# Reviewing a minibinder against a fungal DUF3253 domain-containing protein

Target, a DUF3253 domain-containing protein from Dikarya: MSFLEKKILAMTEAREYPKTICPSEVARALTEDELHSLDCSDWRAAMDPIRREAWSLKERSLLDITQKGEVVAAHDLDEIHGPVRLRRIPEGSGSQQDP

Starting binder, 92 residues: SIELYFDDDIDSLKRIVKEGKDSKAFRKVWKELIKLLKKLKKLKTPEERKKEFKKAKKNFKKMEVKNPLLKEIPDKEYKEIIEELEDLIKQQ

Predicted structure:
Amino acid sequence: MSFLEKKILAMTEAREYPKTICPSEVARALTEDELHSLDCSDWRAAMDPIRREAWSLKERSLLDITQKGEVVAAHDLDEIHGPVRLRRIPEGSGSQQDP
Amino acid sequence: SIELYFDDDIDSLKRIVKEGKDSKAFRKVWKELIKLLKKLKKLKTPEERKKEFKKAKKNFKKMEVKNPLLKEIPDKEYKEIIEELEDLIKQQ
């Protein structure tokens, strides 16, 4: 598990379910060393890596990606347009599966 | 509910302002968004919220004119928030 995935999970875990965080909050929380390890000059450059890691976590059912309060129905990352929110899936929950 | 959605956005924006990683110009935008969300939360009808949102869009446009950097930075964040709010207000 990458350090980005660990940071995303830690930051979403710090929120009481069903509260969310924005991906940019993760980016802003990166240290200068973490940004340099990603070859990023500033936190804005880390947005794409964070988006990809969040998608990986979603595919493994560790994270919800939501828009307007609803879990996105997208089948791949490139289908998601507009702002998203990240939400930790509580351990042992099956209620986040497709309807 | 739309009110819970406003609360989640307010909380997120407050954390962003507190983190202090943005320029003074963007922190001012975040604070104005927080003020807007708090006002929208207090309004009782969809019509009142639509009216207030229309005023807010004019204000953000004026801020962009005064601060061109607001237009040049990747605008996924605040412009997308404004677009999302517009959609939510239309769907009331």

The site was rich in basic side chains. Binder helix 1 faced the target's Arg15, Thr20, Glu25 and Arg85, and the loop after it reached the target's Arg28 and Arg44. Binder helix 5 ran past the target's Ser24, Arg28, Pro83 and Lys68.

All structures and binding effects here, however plausible, were computed and not measured. Each candidate was built on the incumbent, the best design up to that point, and compared with it. Mutations always refer to the binder.

## Helix 1, the adjoining loop and their partners in helix 5

With Asp8Glu+Ile16Leu applied, predicted binding was greatly reduced. Binder Asp8 had formed salt bridges with the target's Arg15 and Arg85 and a hydrogen bond to its Thr20, while Ile16 had packed against the target's Glu25 and Arg28. Both mutations were conservative, yet no reliable pose emerged, suggesting that reach or shape mattered at one position or both.

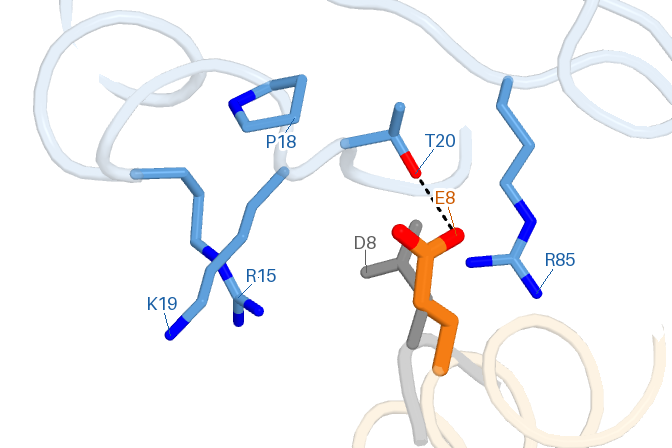
Asp8Glu near target Arg15, Thr20 and Arg85, with the old side chain gray, the new one orange and target residues blue. The close-ups each come from a single predicted structure, whose polar contacts are dashed; the text follows the consensus of the predictions, so the two can differ.

For Asp8Glu+Arg15Val+Lys21Glu, the computed verdict was strongly destabilizing for binding. Binder Arg15 had paired with target Glu25, and binder Lys21 had lain against target Arg28, hydrogen-bonding to its backbone. Neither valine nor glutamate offers those donor groups, and the complex could not be modelled with confidence.

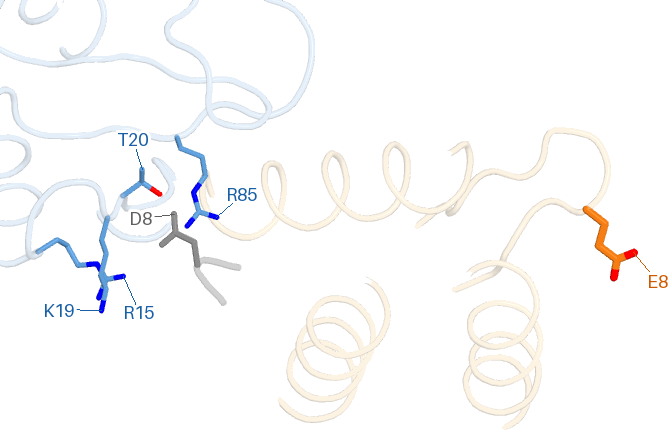
Asp8Glu, overlaid on the earlier pose, beside target Arg15, Thr20 and Arg85.

Introducing Arg15Leu+Asp22Glu gave much looser predicted binding. Leucine relieved the like-charge contact between binder Arg15 and target Arg15, but could not pair with target Glu25. Glutamate lengthened the acid that had bridged the target's Arg28 and Arg44. The placement became too uncertain to show which mattered.

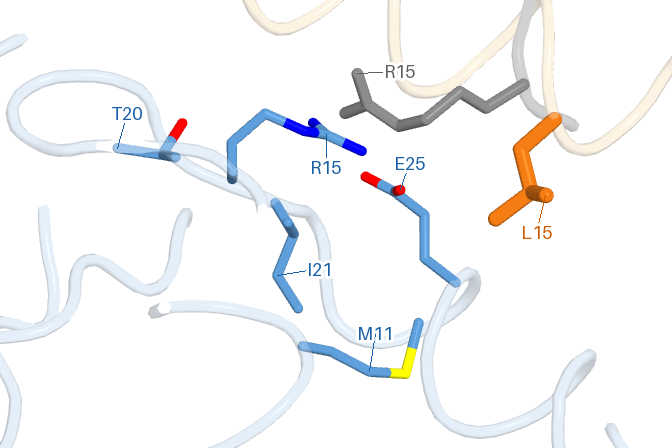
Arg15Leu among target Arg15, Ile21 and Glu25.

Following Asp11Glu+Ile16Gln+Glu77Ser, the binder was expected to bind far more weakly. Binder Asp11 had paired with target Arg15, and Glu77 had engaged the target's Ser24 and Arg28. Serine is short and uncharged, and glutamine put a polar group where Ile16 had packed. No dependable arrangement was found.

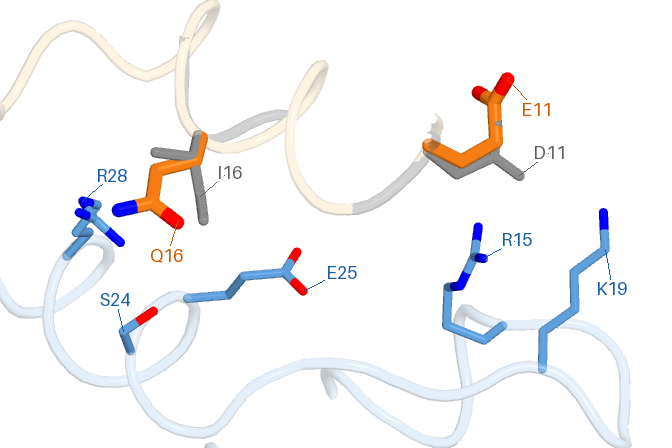
Ile16Gln and Asp11Glu, overlaid on the earlier pose, with target Arg15, Glu25 and Arg28.

Lys21Leu+Glu77Gln against the incumbent gave a large predicted advantage to the incumbent. Both original residues had held target Arg28, one by its backbone and one by its charge. The replacements could make neither bond, which may explain why the binder had no convincing position.

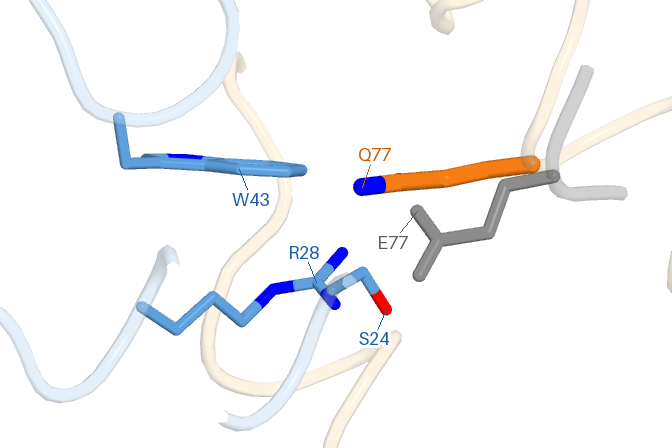
Glu77Gln, overlaid on the earlier pose, near target Ser24, Arg28 and Trp43.

The Arg15Tyr+Ile16Asp candidate was predicted to associate much less readily. It gave up the positive partner of target Glu25 and put an acid where isoleucine had rested on that same glutamate. Repulsion was plausible, though the pose was too doubtful to confirm it.

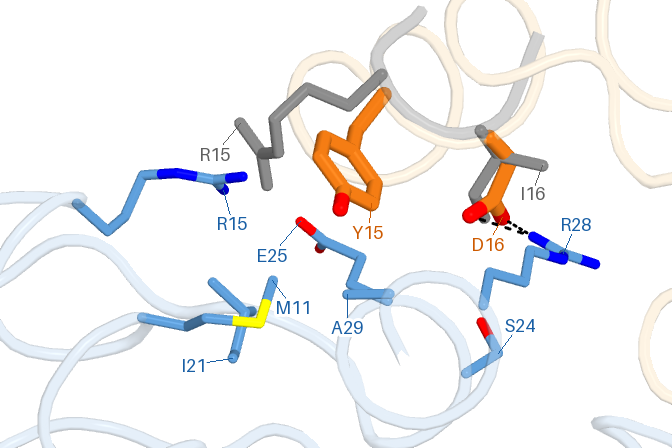
Arg15Tyr and Ile16Asp facing target Arg15, Glu25 and Arg28.

With Ser12Tyr+Arg15Ala, modelled binding fell sharply. Binder Ser12 and Arg15 had both bonded to target Glu25. Alanine cannot do so, and tyrosine carries its hydroxyl much farther out than serine, on a ring that may not have fitted. No trustworthy complex resulted.

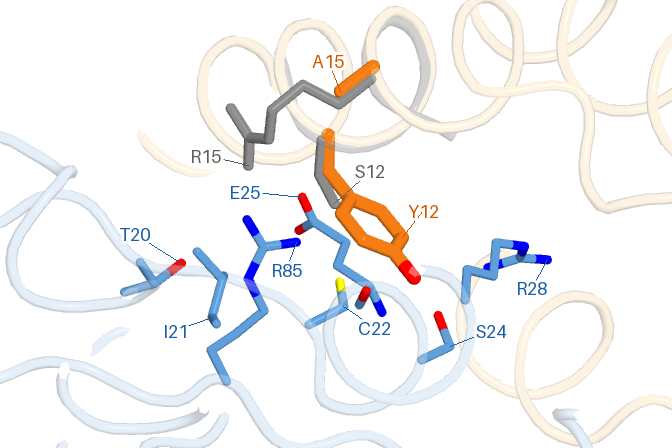
Ser12Tyr and Arg15Ala, overlaid on the earlier pose, near target Thr20, Glu25 and Arg85.

Arg15Ser+Lys21Trp was computed to be heavily destabilizing for binding. Serine lacked the reach and charge for target Glu25, and tryptophan replaced the flexible lysine on target Arg28 with a rigid ring. The binding geometry was again unresolved.

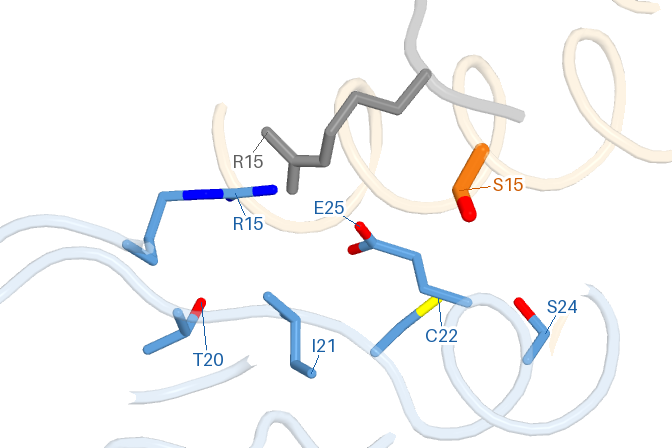
Arg15Ser near target Arg15, Thr20 and Glu25.

Introducing Tyr5Asp+Asp8Arg+Glu80Tyr loosened predicted binding greatly. Binder Tyr5 had packed on target Lys68, and Glu80 on target Pro83. No firm pose remained, but the charge reversal at position 8 was an obvious suspect, since the target's Arg15 and Arg85 flanked it.

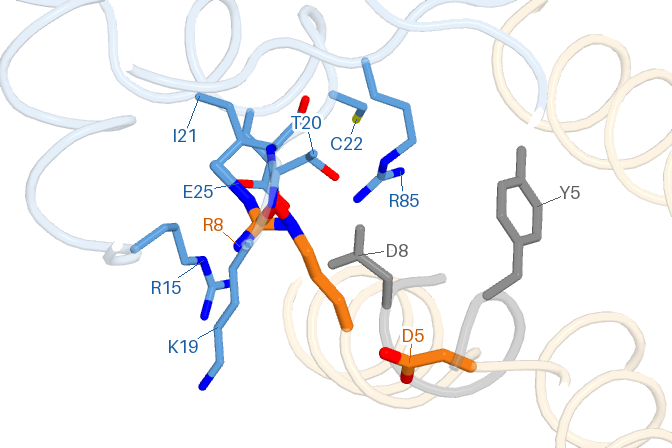
Asp8Arg and Tyr5Asp with target Arg15, Lys19, Thr20 and Arg85.

After Ile16Val+Glu84Ala, the binder was expected to hold the target far more weakly. Both mutations trimmed packing surface, Ile16 having covered the target's Glu25 and Arg28, and Glu84 its Lys68 and Pro83. Where the trimmed binder would sit was unclear.

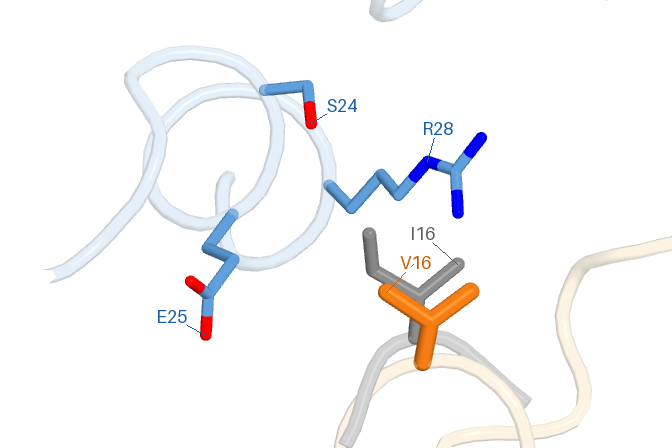
Ile16Val beside target Ser24, Glu25 and Arg28.

Asp8Ala+Arg15Tyr+Glu80Gly trailed the incumbent widely in predicted binding and yielded no credible pose. It removed the charges that had paired with the target's Arg15, Arg85 and Glu25, along with the side chain on its Pro83. Glycine may also have loosened helix 5.

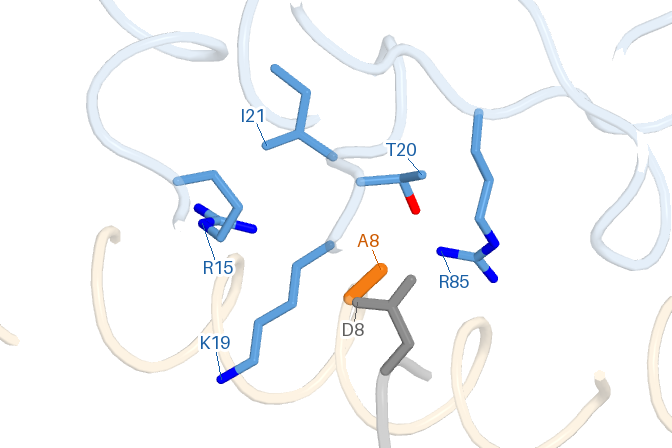
Asp8Ala near target Arg15, Thr20 and Arg85.

## The surfaces of helices 2 and 5

The Arg27Val+Lys28Glu+Lys76Glu candidate was predicted to associate more readily and became the incumbent. None of these binder positions touched the target steadily, before or after. Elsewhere, binder Asp8 gained packing on target Lys19, while Tyr5 left target Lys68. These shifts did not clearly explain the gain. A more negative binder may have suited the basic site, or its fold may have benefited.

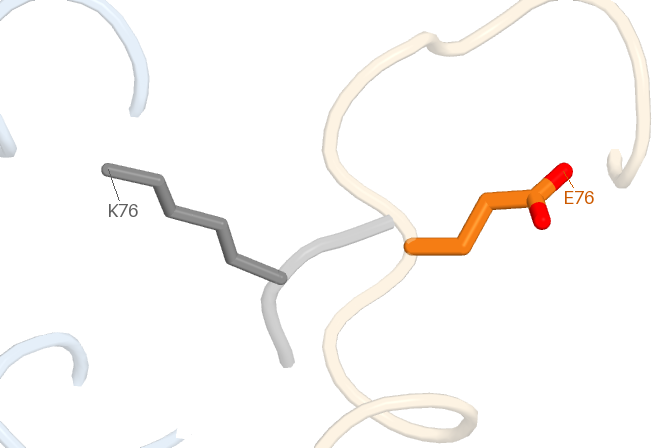
Lys76Glu, with the old binder overlaid on the new pose and no target residue near enough to draw.

## Around the target's Arg28, Lys68 and Pro83

With Asp22Met+Glu84Asp applied, predicted binding was much reduced. Methionine only grazed target Arg28, where aspartate had formed salt bridges with it and with Arg44. Binder Ile73 also lost its packing on target Arg44. Asp84 gained a salt bridge to target Lys68 but gave up the hydrogen bond to that residue's backbone and the contact with target Pro83.

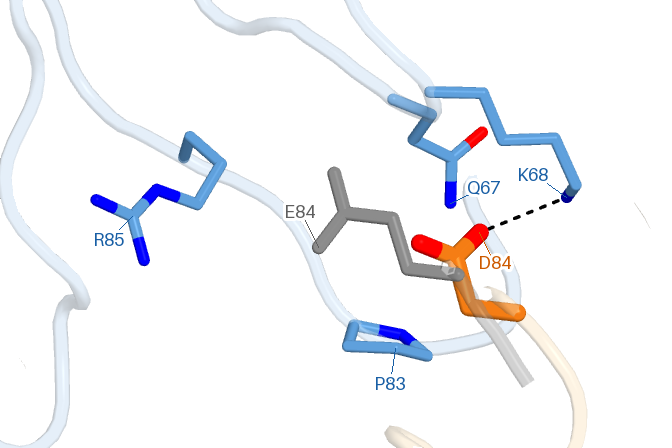
Glu84Asp near target Gln67, Lys68 and Pro83.

The computed verdict on Asp7Glu+Glu80Asp was stabilizing for binding, and both mutations were carried forward. Binder position 7 made no lasting contact either way, and the shorter Asp80 still packed on target Pro83. Binder Tyr5 returned to target Lys68. That may have helped, although the contacts offered little else to explain the result.

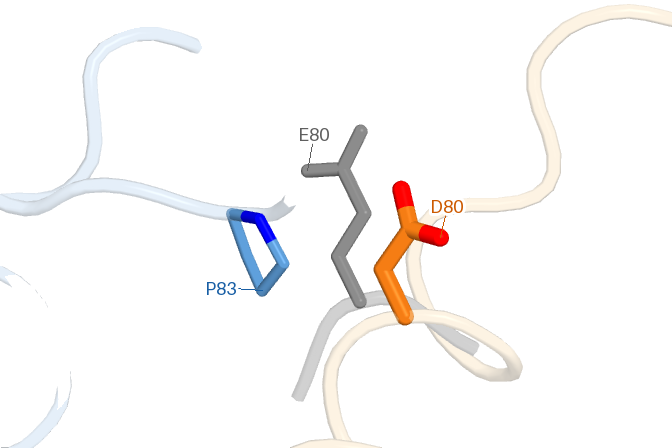
Glu80Asp against target Pro83.

Introducing Ile16Arg+Glu19Asp gave far looser modelled binding. Arg16 kept packing on target Arg28 but brought a like charge close to it and no longer packed on target Glu25. Asp19 formed a salt bridge with that arginine, where Glu19 had only packed. Meanwhile binder Glu77 lost its own bridge to it, and Glu84 lost its bond to the backbone of target Lys68. The new ion pair apparently did not repay these losses.

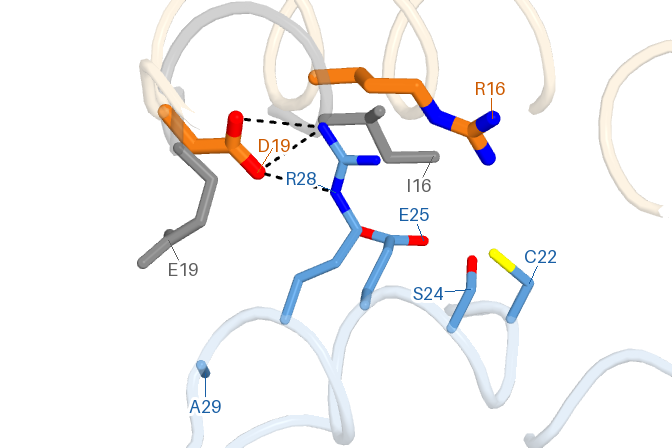
Ile16Arg and Glu19Asp around target Glu25 and Arg28.

Following Tyr5Val+Glu77Gln, the binder was predicted to bind much more weakly. Valine scarcely reached target Lys68. Gln77 kept the hydrogen bond to target Ser24 and packed on target Cys22, but could not form the salt bridge with target Arg28. Binder Glu84 also lost its hold on the target's Lys68 backbone and Pro83. Every replacement of Glu77 had removed its charge and accompanied a large drop, suggesting that the charge mattered.

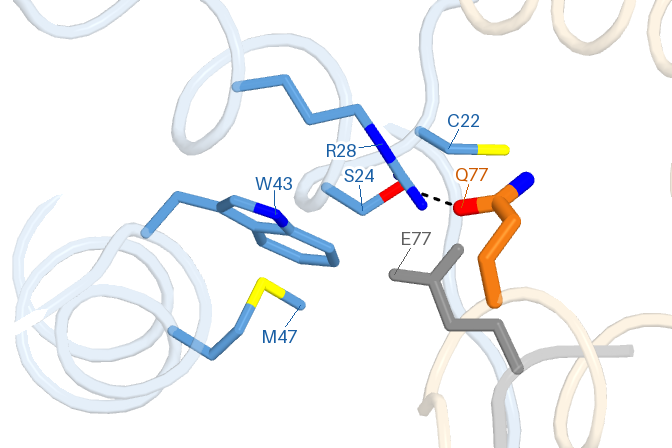
Glu77Gln among target Cys22, Ser24 and Arg28.

## The edges of the site and the target's Arg85

Leu4Phe+Glu84Met against the incumbent was roughly a tie in predicted binding, and was not kept. Phenylalanine reached the target's Pro18 and Lys19, which leucine had not steadily touched. Methionine retained packing on target Pro83 but could not hydrogen-bond to the backbone of target Lys68. The changes may have cancelled, or both may have mattered little.

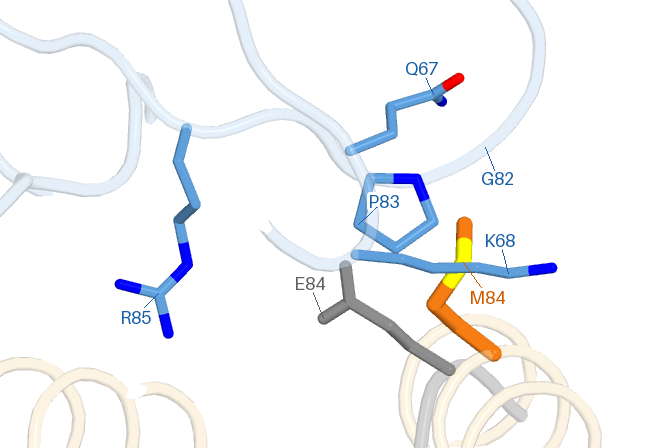
Glu84Met near target Lys68, Gly82 and Pro83.

The Asp9Val+Glu83Lys candidate was expected to associate more readily and took over as incumbent. Valine hardly touched target Arg85, with which Asp9 had formed a salt bridge, and binder position 83 stayed out of steady contact. Binder Asp8 also lost its bridge to target Arg15, and binder Arg15 came close to the like charge of target Arg85. The contacts did not account for the gain. Since the binder became less negative, overall charge was no general explanation either.

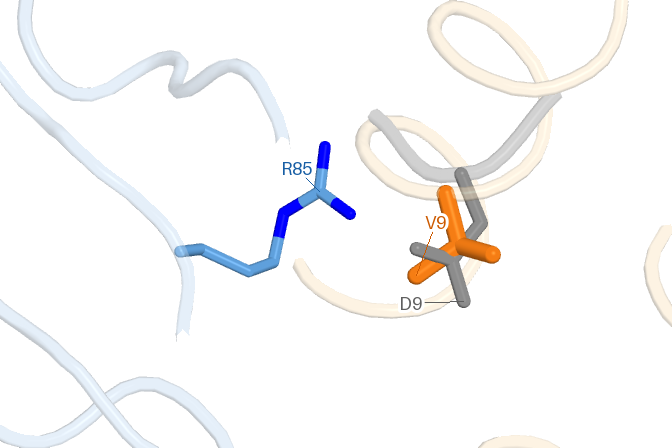
Asp9Val beside target Arg85.

With Asp80Glu+Glu84Asp applied, predicted binding was about maintained, and the incumbent stayed. Either acid at binder position 80 packed on target Pro83. Asp84 packed on the target's Lys68 and Pro83 without the backbone hydrogen bond. Its being tolerated here pointed to Asp22Met as the likelier cause of the earlier drop, although the backgrounds differed.

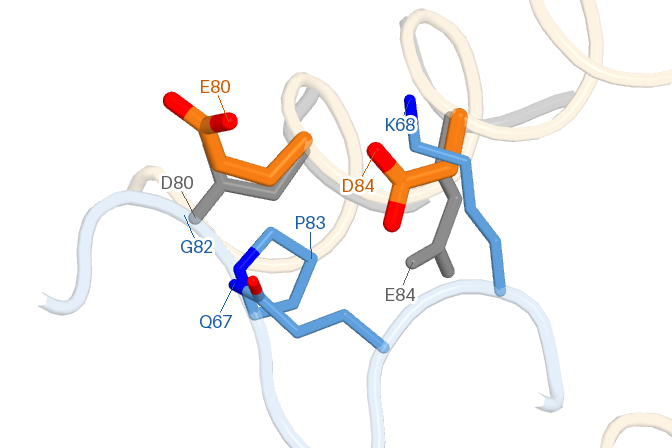
Glu84Asp and Asp80Glu near target Lys68 and Pro83.

## The whole interface

The best design combined Arg27Val+Lys28Glu+Lys76Glu, Asp7Glu+Glu80Asp and Asp9Val+Glu83Lys. Its predicted binding was far better than that of the start, and its interface was modelled with confidence.

Final binder: SIELYFEDVIDSLKRIVKEGKDSKAFVEVWKELIKLLKKLKKLKTPEERKKEFKKAKKNFKKMEVKNPLLKEIPDEEYKDIIKELEDLIKQQ

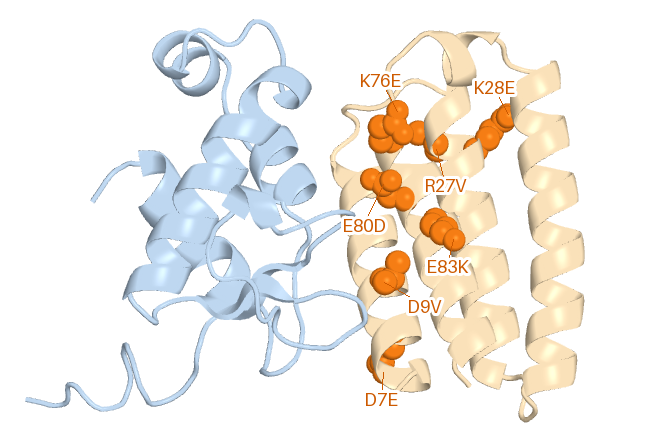
The final complex, with the target pale blue, the binder pale orange and side chains that differ from the start as orange spheres.

No mutation was tested alone, so the preferences of individual positions remain inferences. The predictions favored keeping the central contacts and varying the periphery. On binder helix 1, that meant a short acid at 8 for the target's Thr20 and Arg85, a small hydrogen-bonding Ser12 and a long, positive Arg15 for target Glu25, and Ile16 packed against the target's Glu25 and Arg28. Around target Arg28, they favored binder Lys21 for the backbone and the acids Asp22 and Glu77 for the charge, with Glu77 also bonding to target Ser24.

Binder Tyr5, Asp87 and Leu88 covered target Lys68, and Ile73 rested on target Arg44. Binder positions 80 and 84 accepted either acid against target Pro83, and 84 also accepted methionine alongside Leu4Phe. The salt bridge from binder position 9 appeared dispensable.

The predictions argued against neutralizing binder positions 22 or 77, placing arginine at 8 or 16, and replacing binder Arg15 to relieve its like-charge contacts. Even conservative swaps at 8 and 16 appeared only in candidates with much weaker predicted binding.